The target, ribosomal protein L33 from Selaginella moellendorffii: MAKGGKSKTGRVLIRLISTADTGFFFVSTKNPRNSPQKLELVKFDPRAGKRVPFREATINKPKSNKK

The starting binder, a nanobody: QVQLVETGGGLVQAGGSLRLSCAASGNISSIGIMGWFRQAPGKQRELVAAIASNFNTYYADSVKGRFTISRDNTKGSVYLQMNSLKPEDTAVYYCAALVRVSRYDDYRYWGRGTQVTVSS

Folding the sequences together gives this model.
Amino acid sequence: MAKGGKSKTGRVLIRLISTADTGFFFVSTKNPRNSPQKLELVKFDPRAGKRVPFREATINKPKSNKK
Amino acid sequence: QVQLVETGGGLVQAGGSLRLSCAASGNISSIGIMGWFRQAPGKQRELVAAIASNFNTYYADSVKGRFTISRDNTKGSVYLQMNSLKPEDTAVYYCAALVRVSRYDDYRYWGRGTQVTVSS
């Protein structure tokens, strides 16, 4: 696992989650070196039928996975 | 808790095809995104493709048009069809899953990886 260092290509996989509380989300990516703050973007939520803010989910390590 | 097991790697000639499979076990109903990363020797692990439970997809530019990701939500499996393989695709391919733990929080799980070697 190469998580200790910074990657030049460094893109990570994230969820962007509708703030309309519909359960809808997008697959997205970011380079955390270039975007250390969590993303917030206005996008169309088809379950809400309108454009709403979407927020980046925080990625945590599970305690039972030592990697 | 989720465990991921990759299969389908191997040695293939350039221009050939392979299909990778990743089976998830455990609490698979909470998996929001599954995907594939790869790591070649001396290089950093890079995202290749991902697919959400709602079937939205992502592909790295280097693999668009050659690789196809798909998913079976009932089995908790993700697949990567790799066509037109190049020596540059040689790497260990890792399955990953983002599992929802709360509205805005995920855990990320990794598989052990499967080797793909593309010879010229």
């Amino acid at each position: 696992m190469a998580k200790g260092g910074k990657s030049k290509t460094g893109r990570v996989l994230i969820r962007l989650i509708s703030t309309a509380d519909t359960g809808f989300f997008f697959v997205s990516t970011k380079n955390p070196r270039n975007s250390p703050q969590k993303l917030e973007l206005v996008k169309f939520d088809p379950r809400a039928g309108k454009r709403v803010p979407f927020r980046e989910a925080t990625i945590n390590k599970p305690k039972s996975n030592k990697k | 808790q989720v465990q991921l097991v990759e299969t389908g790697g191997g040695l293939v000639q350039a221009g050939g095809s392979l299909r990778l499979s990743c089976a998830a076990s455990g609490n698979i109903s909470s998996i929001g995104i599954m995907g594939w990363f790869r790591q070649a020797p001396g290089k950093q692990r890079e995202l290749v493709a991902a697919i959400a439970s709602n079937f939205n997809t992502y592909y790295a530019d280097s693999v668009k048009g050659r690789f196809t990701i798909s998913r079976d939500n009932t089995k908790g499996s993700v697949y990567l069809q790799m066509n037109s393989l190049k020596p540059e695709d040689t790497a260990v391919y890792y399955c990953a899953a983002l599992v929802r733990v709360s509205r805005y929080d995920d855990y990320r799980y990794w598989g052990r990886g499967t080797q793909v070697t593309v010879s010229s």

The site is a face of target strands, including L13, R15, I17, V27 and T58 to N60, bordered by loops carrying D21 and P62. The binder's CDR3 loop pairs backbone to backbone with target T58 and N60, while CDR1, CDR2 and the framework rest against neighbouring strands. Both chains are numbered sequentially, without antibody numbering, and every substitution is in the binder. All structures and binding outcomes here are computer predictions, not measurements. The starting binder is the first lead.

## Position 107

Binder Y107, in CDR3, lies against target N60, K61 and P62. Is the interaction likely to be reinforced by changing Y to F at position 107?

No, it is predicted to be undermined, and the mutant has no reliable placement on the target. Only a hydroxyl is removed, which suggests that a polar tip suits this spot beside a lysine-rich loop.

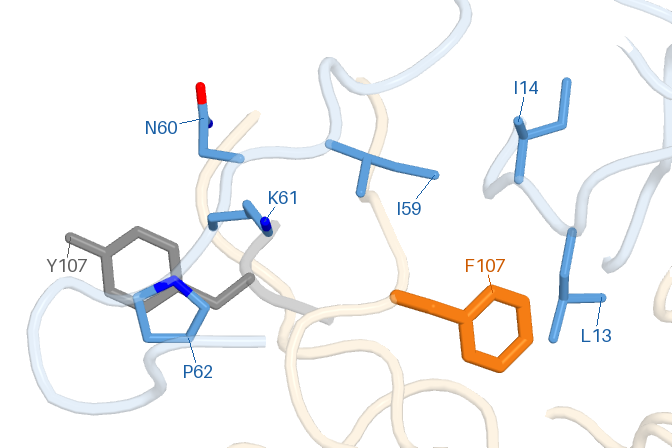
Y to F at position 107, overlaid on the lead's pose near target N60, K61 and P62, with the old side chain gray, the new one orange and target residues blue. Dashes in these pictures mark polar contacts in a single prediction; the text goes by what most predictions agree on, which may be fewer bonds.

## Positions 98, 104 and 106

In CDR3, L98 touches target L13 and I14, Y104 rests on target I17 and R55, and D106 forms a salt bridge with target R15. With L to F at position 98, Y to H at 104 and D to Q at 106, is the mutant expected to hold the target better or worse than the current lead?

Worse, by prediction, with no dependable pose. Neutral glutamine cannot keep the salt bridge, a plausible cost, but the substitutions cannot be judged separately.

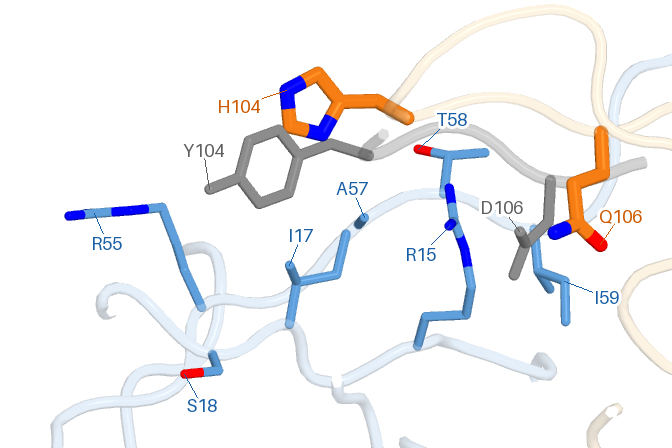
D to Q at position 106 and Y to H at 104, near target R15, I17 and R55.

## Position 52

Binder A52, in CDR2, grazes target F25 and V27. Where does the mutant with A to E at position 52 land relative to the current lead?

Below it in predicted binding, and its placement is uncertain. A longer, charged side chain probably fits poorly against these hydrophobic residues.

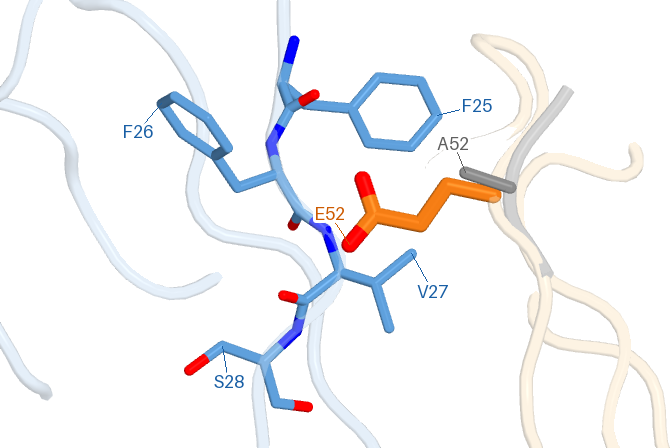
A to E at position 52, overlaid on the lead's pose beside target F25 and V27.

## Position 109

Binder Y109, late in CDR3, sits against target P62. What does Y to G at position 109 do to the strength of the complex?

It weakens the modelled complex, and no convincing pose emerges. Aromatic rings stack well on proline; glycine gives that up and may also loosen the loop.

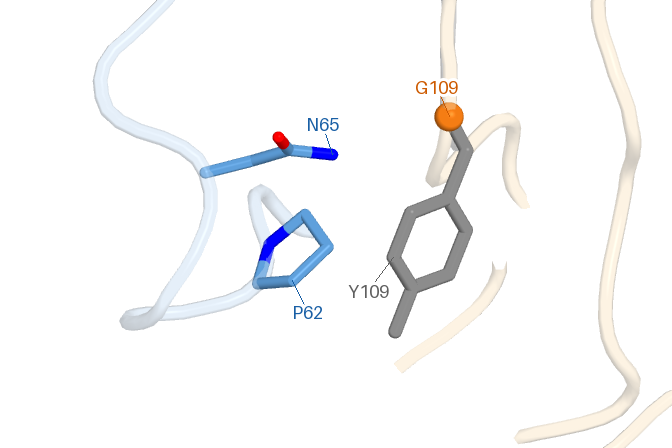
Y to G at position 109, overlaid on the lead's pose near target P62.

## Position 52 again

The lead still has A52 in light contact with target F25 and V27. Is binding enhanced by A to G at position 52?

Yes, predicted binding is greatly enhanced, and this mutant becomes the current lead. G52 itself still only brushes those residues. Elsewhere, binder N56 gains a hydrogen bond to the backbone of target V27, and the backbone of binder R103 gains one to target R15, while binder I33 leaves target L13. Removing the methyl group may let CDR2 settle closer to the target strand.

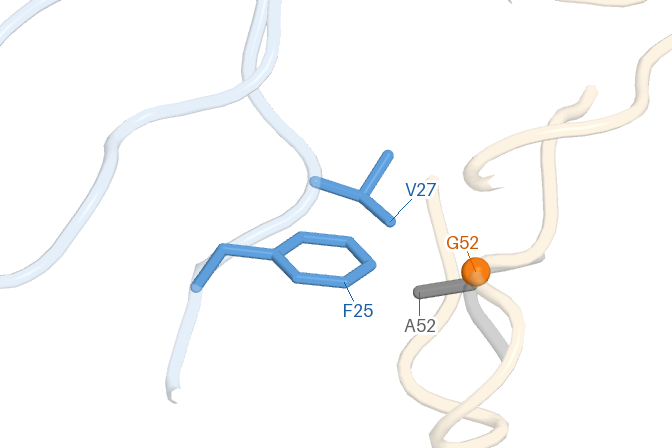
A to G at position 52, beside target F25 and V27.

## Positions 56, 98 and 107

Binder N56, in CDR2, touches target V27 and hydrogen-bonds to the backbone of F25 and V27. Binder L98 now meets target L13 and I59, and Y107 lies along target N60 to K63. Is the interaction likely to be reinforced by N to Q at position 56, L to Y at 98 and Y to E at 107?

Yes, it is predicted to be reinforced, and all three are carried into the new lead. Q56 keeps the hydrogen bonds and also reaches target F26, Y98 keeps the same partners, and E107 touches only target P62. The backbone of binder D106 gains a hydrogen bond to target N60, while binder R100 and R103 lose contacts with target R15. Glutamate may suit the nearby lysines, but no single substitution can take the credit.

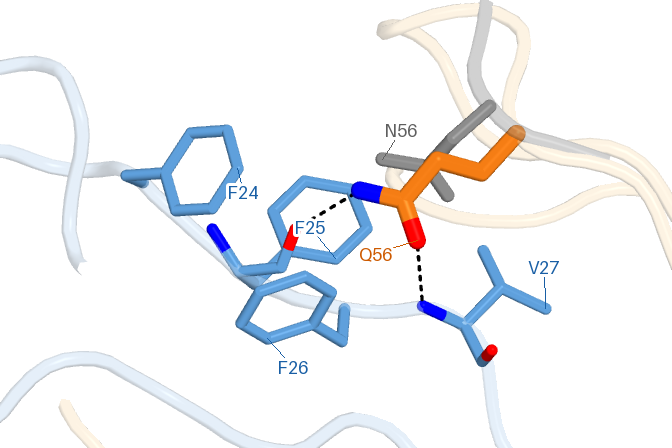
N to Q at position 56, alongside target F25, F26 and V27.

## Position 105

Binder D105, in CDR3, hydrogen-bonds to target N60. Does D to S at position 105 leave the binder gripping the target better or worse than the current lead?

Neither; predicted binding is about equal, so the lead keeps D105. Serine makes the same hydrogen bond, suggesting that the charge is dispensable. Binder D106 picks up contact with target I59 but loses a hydrogen bond to N60.

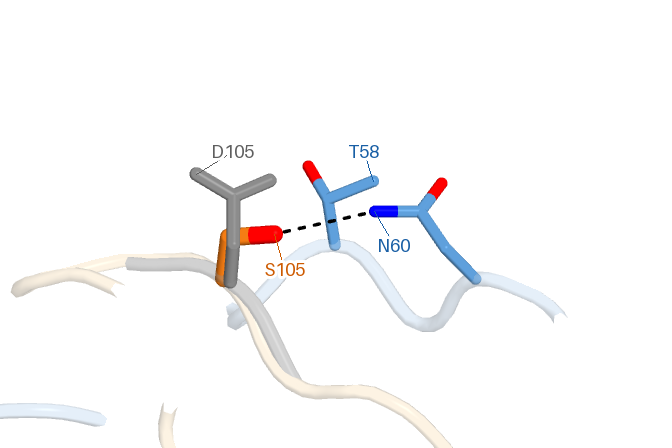
D to S at position 105, near target T58 and N60.

## Position 103

Binder R103, in CDR3, forms a salt bridge with target D21 and hydrogen-bonds to the backbone of T19. Where does R to T at position 103 land relative to the current lead?

On par in the prediction, and R103 stays. Threonine gives up those interactions and merely skims target R15 and I17. The salt bridge apparently adds little, perhaps because water competes for charges at the edge of the site.

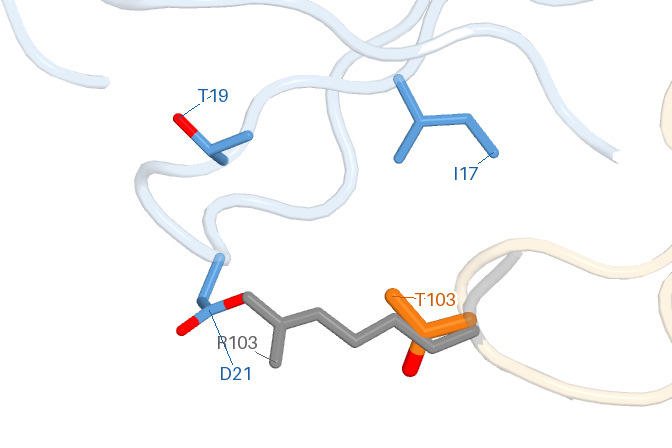
R to T at position 103, near target I17, T19 and D21.

## Position 33

In the current lead, I33 of CDR1 nestles against target L13, R15 and V27. What does I to V at position 33 do to the strength of the complex?

Nothing notable is predicted, and I33 is retained. Valine keeps target L13 and R15 and trades V27 for F25, while binder R100 regains contact with R15. Either branched hydrophobic side chain seems to serve.

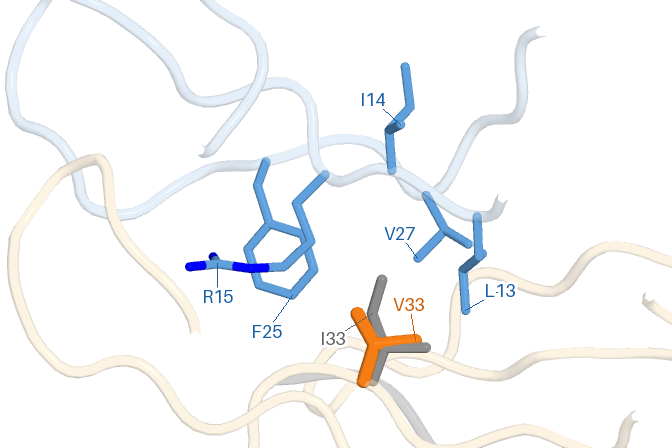
I to V at position 33, among target L13, R15, F25 and V27.

## Position 106

Binder D106 makes a salt bridge with target R15 while its backbone pairs with target T58 and N60. Is binding enhanced by D to T at position 106?

No, predicted binding is sharply diminished, and no trustworthy pose remains. Threonine could in principle keep the backbone pairing, so the likely loss is the negative charge facing R15. Unlike position 103, this one appears to need its salt bridge.

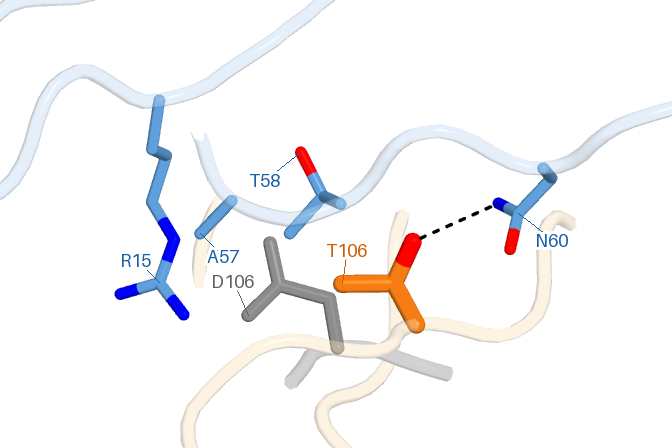
D to T at position 106, near target R15, T58 and N60.

## Positions 53, 104 and 109

Binder S53, in CDR2, just reaches target F25. Y104 rests on target I17 and R55, with its backbone bonded to T58, and Y109 covers target P62. Is the interaction likely to be reinforced by S to I at position 53, Y to H at 104 and Y to L at 109?

No, it is predicted to be badly undermined, with no clear placement. Losing both tyrosines may strip away useful packing surface, though added bulk at 53 could also contribute.

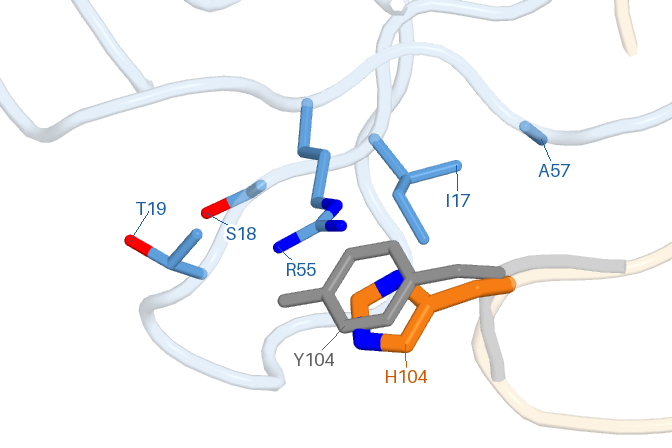
Y to H at position 104, near target I17 and R55.

## Another look at position 52

Binder G52 only just meets target F25 and V27. After G to T at position 52, should the mutant bind the target better or worse than the current lead?

Much worse, as modelled, and the pose is unresolved. Glycine outperforms alanine, glutamate and threonine here, which suggests there is little room for any side chain.

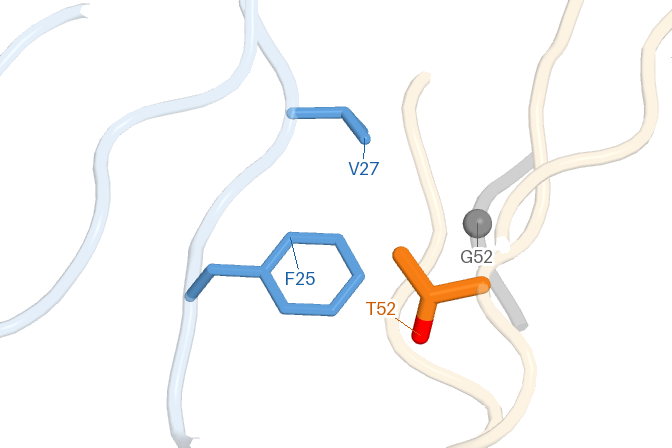
G to T at position 52, beside target F25 and V27.

## Position 107 again

Binder E107 touches target P62. Where does E to L at position 107 land relative to the current lead?

Far below it in predicted binding. Leucine contacts target N60 as well as P62, but the binder shifts, and its D105 and D106 lose hydrogen bonds to N60. As with phenylalanine, a wholly nonpolar side chain seems ill suited to this charged loop, even when it adds contact.

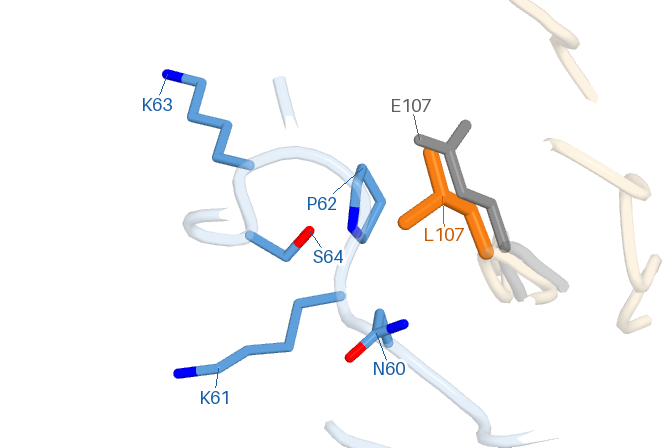
E to L at position 107, near target N60, P62 and K63.

## Positions 33, 58 and 104

Binder I33 meets target L13, R15 and V27, Y58 in CDR2 leans on target T29, and Y104 lies on target I17 and R55. What do I to F at position 33, Y to H at 58 and Y to A at 104 do to the strength of the complex?

They greatly weaken the predicted complex, leaving no credible pose. Phenylalanine may crowd its site, and alanine cannot cover I17 as a ring does, but the cause is not isolated.

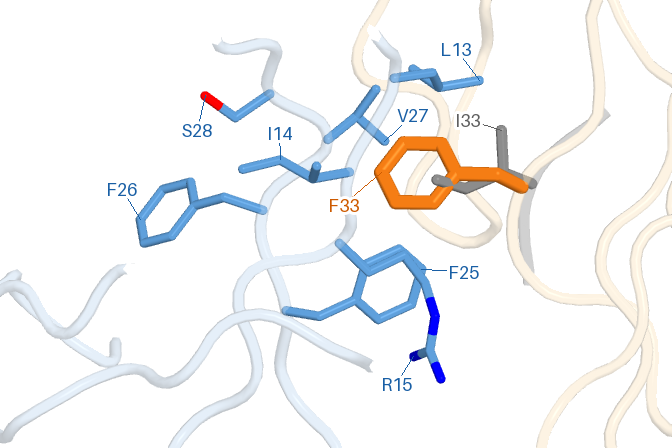
I to F at position 33, overlaid on the lead's pose among target L13, R15 and V27.

## Position 32

Binder G32, in CDR1, makes glancing contact with target F25. Is binding enhanced by G to A at position 32?

Yes, predicted binding is enhanced, and this mutant becomes the current lead. Alanine settles against target R15, and binder D106 gains contact with target I59, though binder D105 loses its hydrogen bond to N60. The methyl group may fill a small gap or steady the loop.

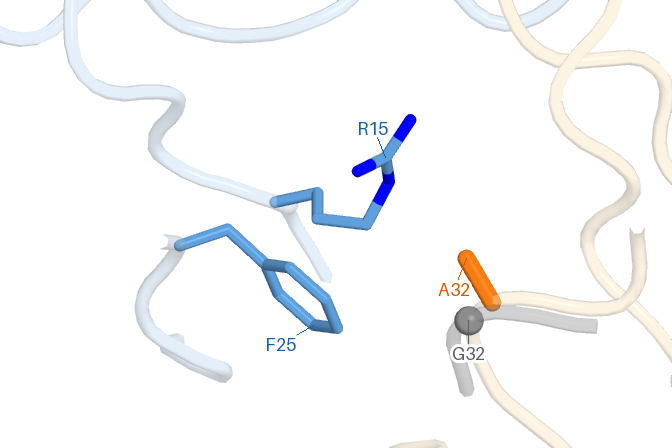
G to A at position 32, near target R15 and F25.

## Positions 53, 56 and 106

Binder S53 grazes target F25, Q56 hydrogen-bonds to the backbone of target F25 and V27, and D106 pairs with the charge of target R15. Is the interaction likely to be reinforced by S to E at position 53, Q to V at 56 and D to R at 106?

No, it is predicted to be severely undermined, without a reliable pose. Arginine would face a like charge, and valine has no side-chain hydrogen bonding to offer. Both are plausible causes, and the part played by E53 is unknown.

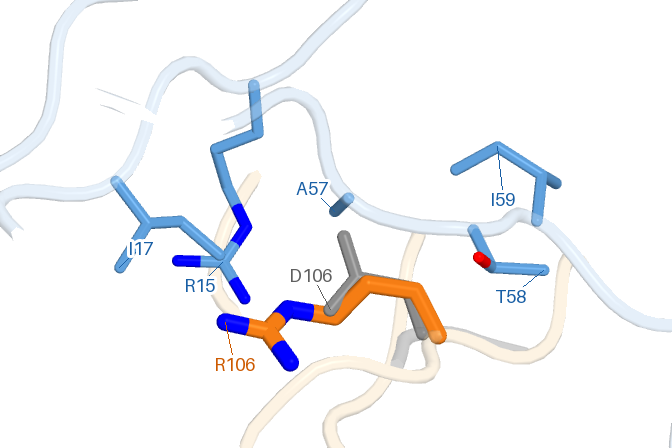
D to R at position 106, overlaid on the lead's pose near target R15 and T58.

## Positions 52, 98 and 105

Binder G52 brushes target V27, Y98 lies against target L13 and I59, and D105 now sits lightly by target T58 and N60. Do G to H at position 52, Y to W at 98 and D to F at 105 leave the binder holding the target better or worse than the current lead?

Far worse, by prediction, with no settled placement, so the lead stands. Every substitution adds bulk. Histidine at the apparently cramped position 52 is a natural suspect, though the others may share the blame.

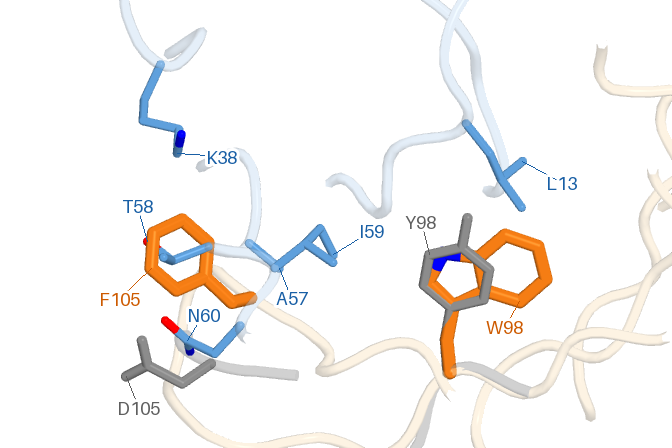
D to F at position 105 and Y to W at 98, overlaid on the lead's pose near target L13, I59 and N60.

## What the predictions favor

The best design overall: QVQLVETGGGLVQAGGSLRLSCAASGNISSIAIMGWFRQAPGKQRELVAAIGSNFQTYYADSVKGRFTISRDNTKGSVYLQMNSLKPEDTAVYYCAAYVRVSRYDDERYWGRGTQVTVSS

It carries G to A at position 32, A to G at 52, N to Q at 56, L to Y at 98 and Y to E at 107. Its predicted binding is far better than the start's, and its interface is modelled with confidence.

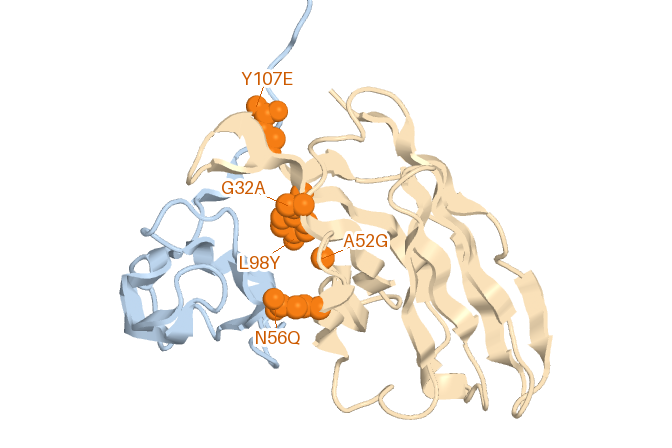
The whole final complex, with the target pale blue, the binder pale orange and side chains that differ from the start as orange spheres.

The predictions favor a binder whose CDR3 backbone pairs with target T58 and N60, with aspartate at 106 facing target R15. They favor glycine at 52, alanine at 32, and isoleucine or valine at 33 against target L13. Position 107 does best with a polar or acidic tip; in the final model, E107 hydrogen-bonds to the backbone of target K63. Tyrosine at 109 covers target P62. Q56 along the backbone of target F25 and V27, Y98 against L13 and I59, and Y104 on I17 and R55 also look useful, though they are only tested in combination.

Positions 103 and 105 each tolerate a small, neutral, polar replacement. The predictions argue against a side chain at 52, loss of the negative charge at 106, a purely hydrophobic residue at 107, and removal of the ring at 109.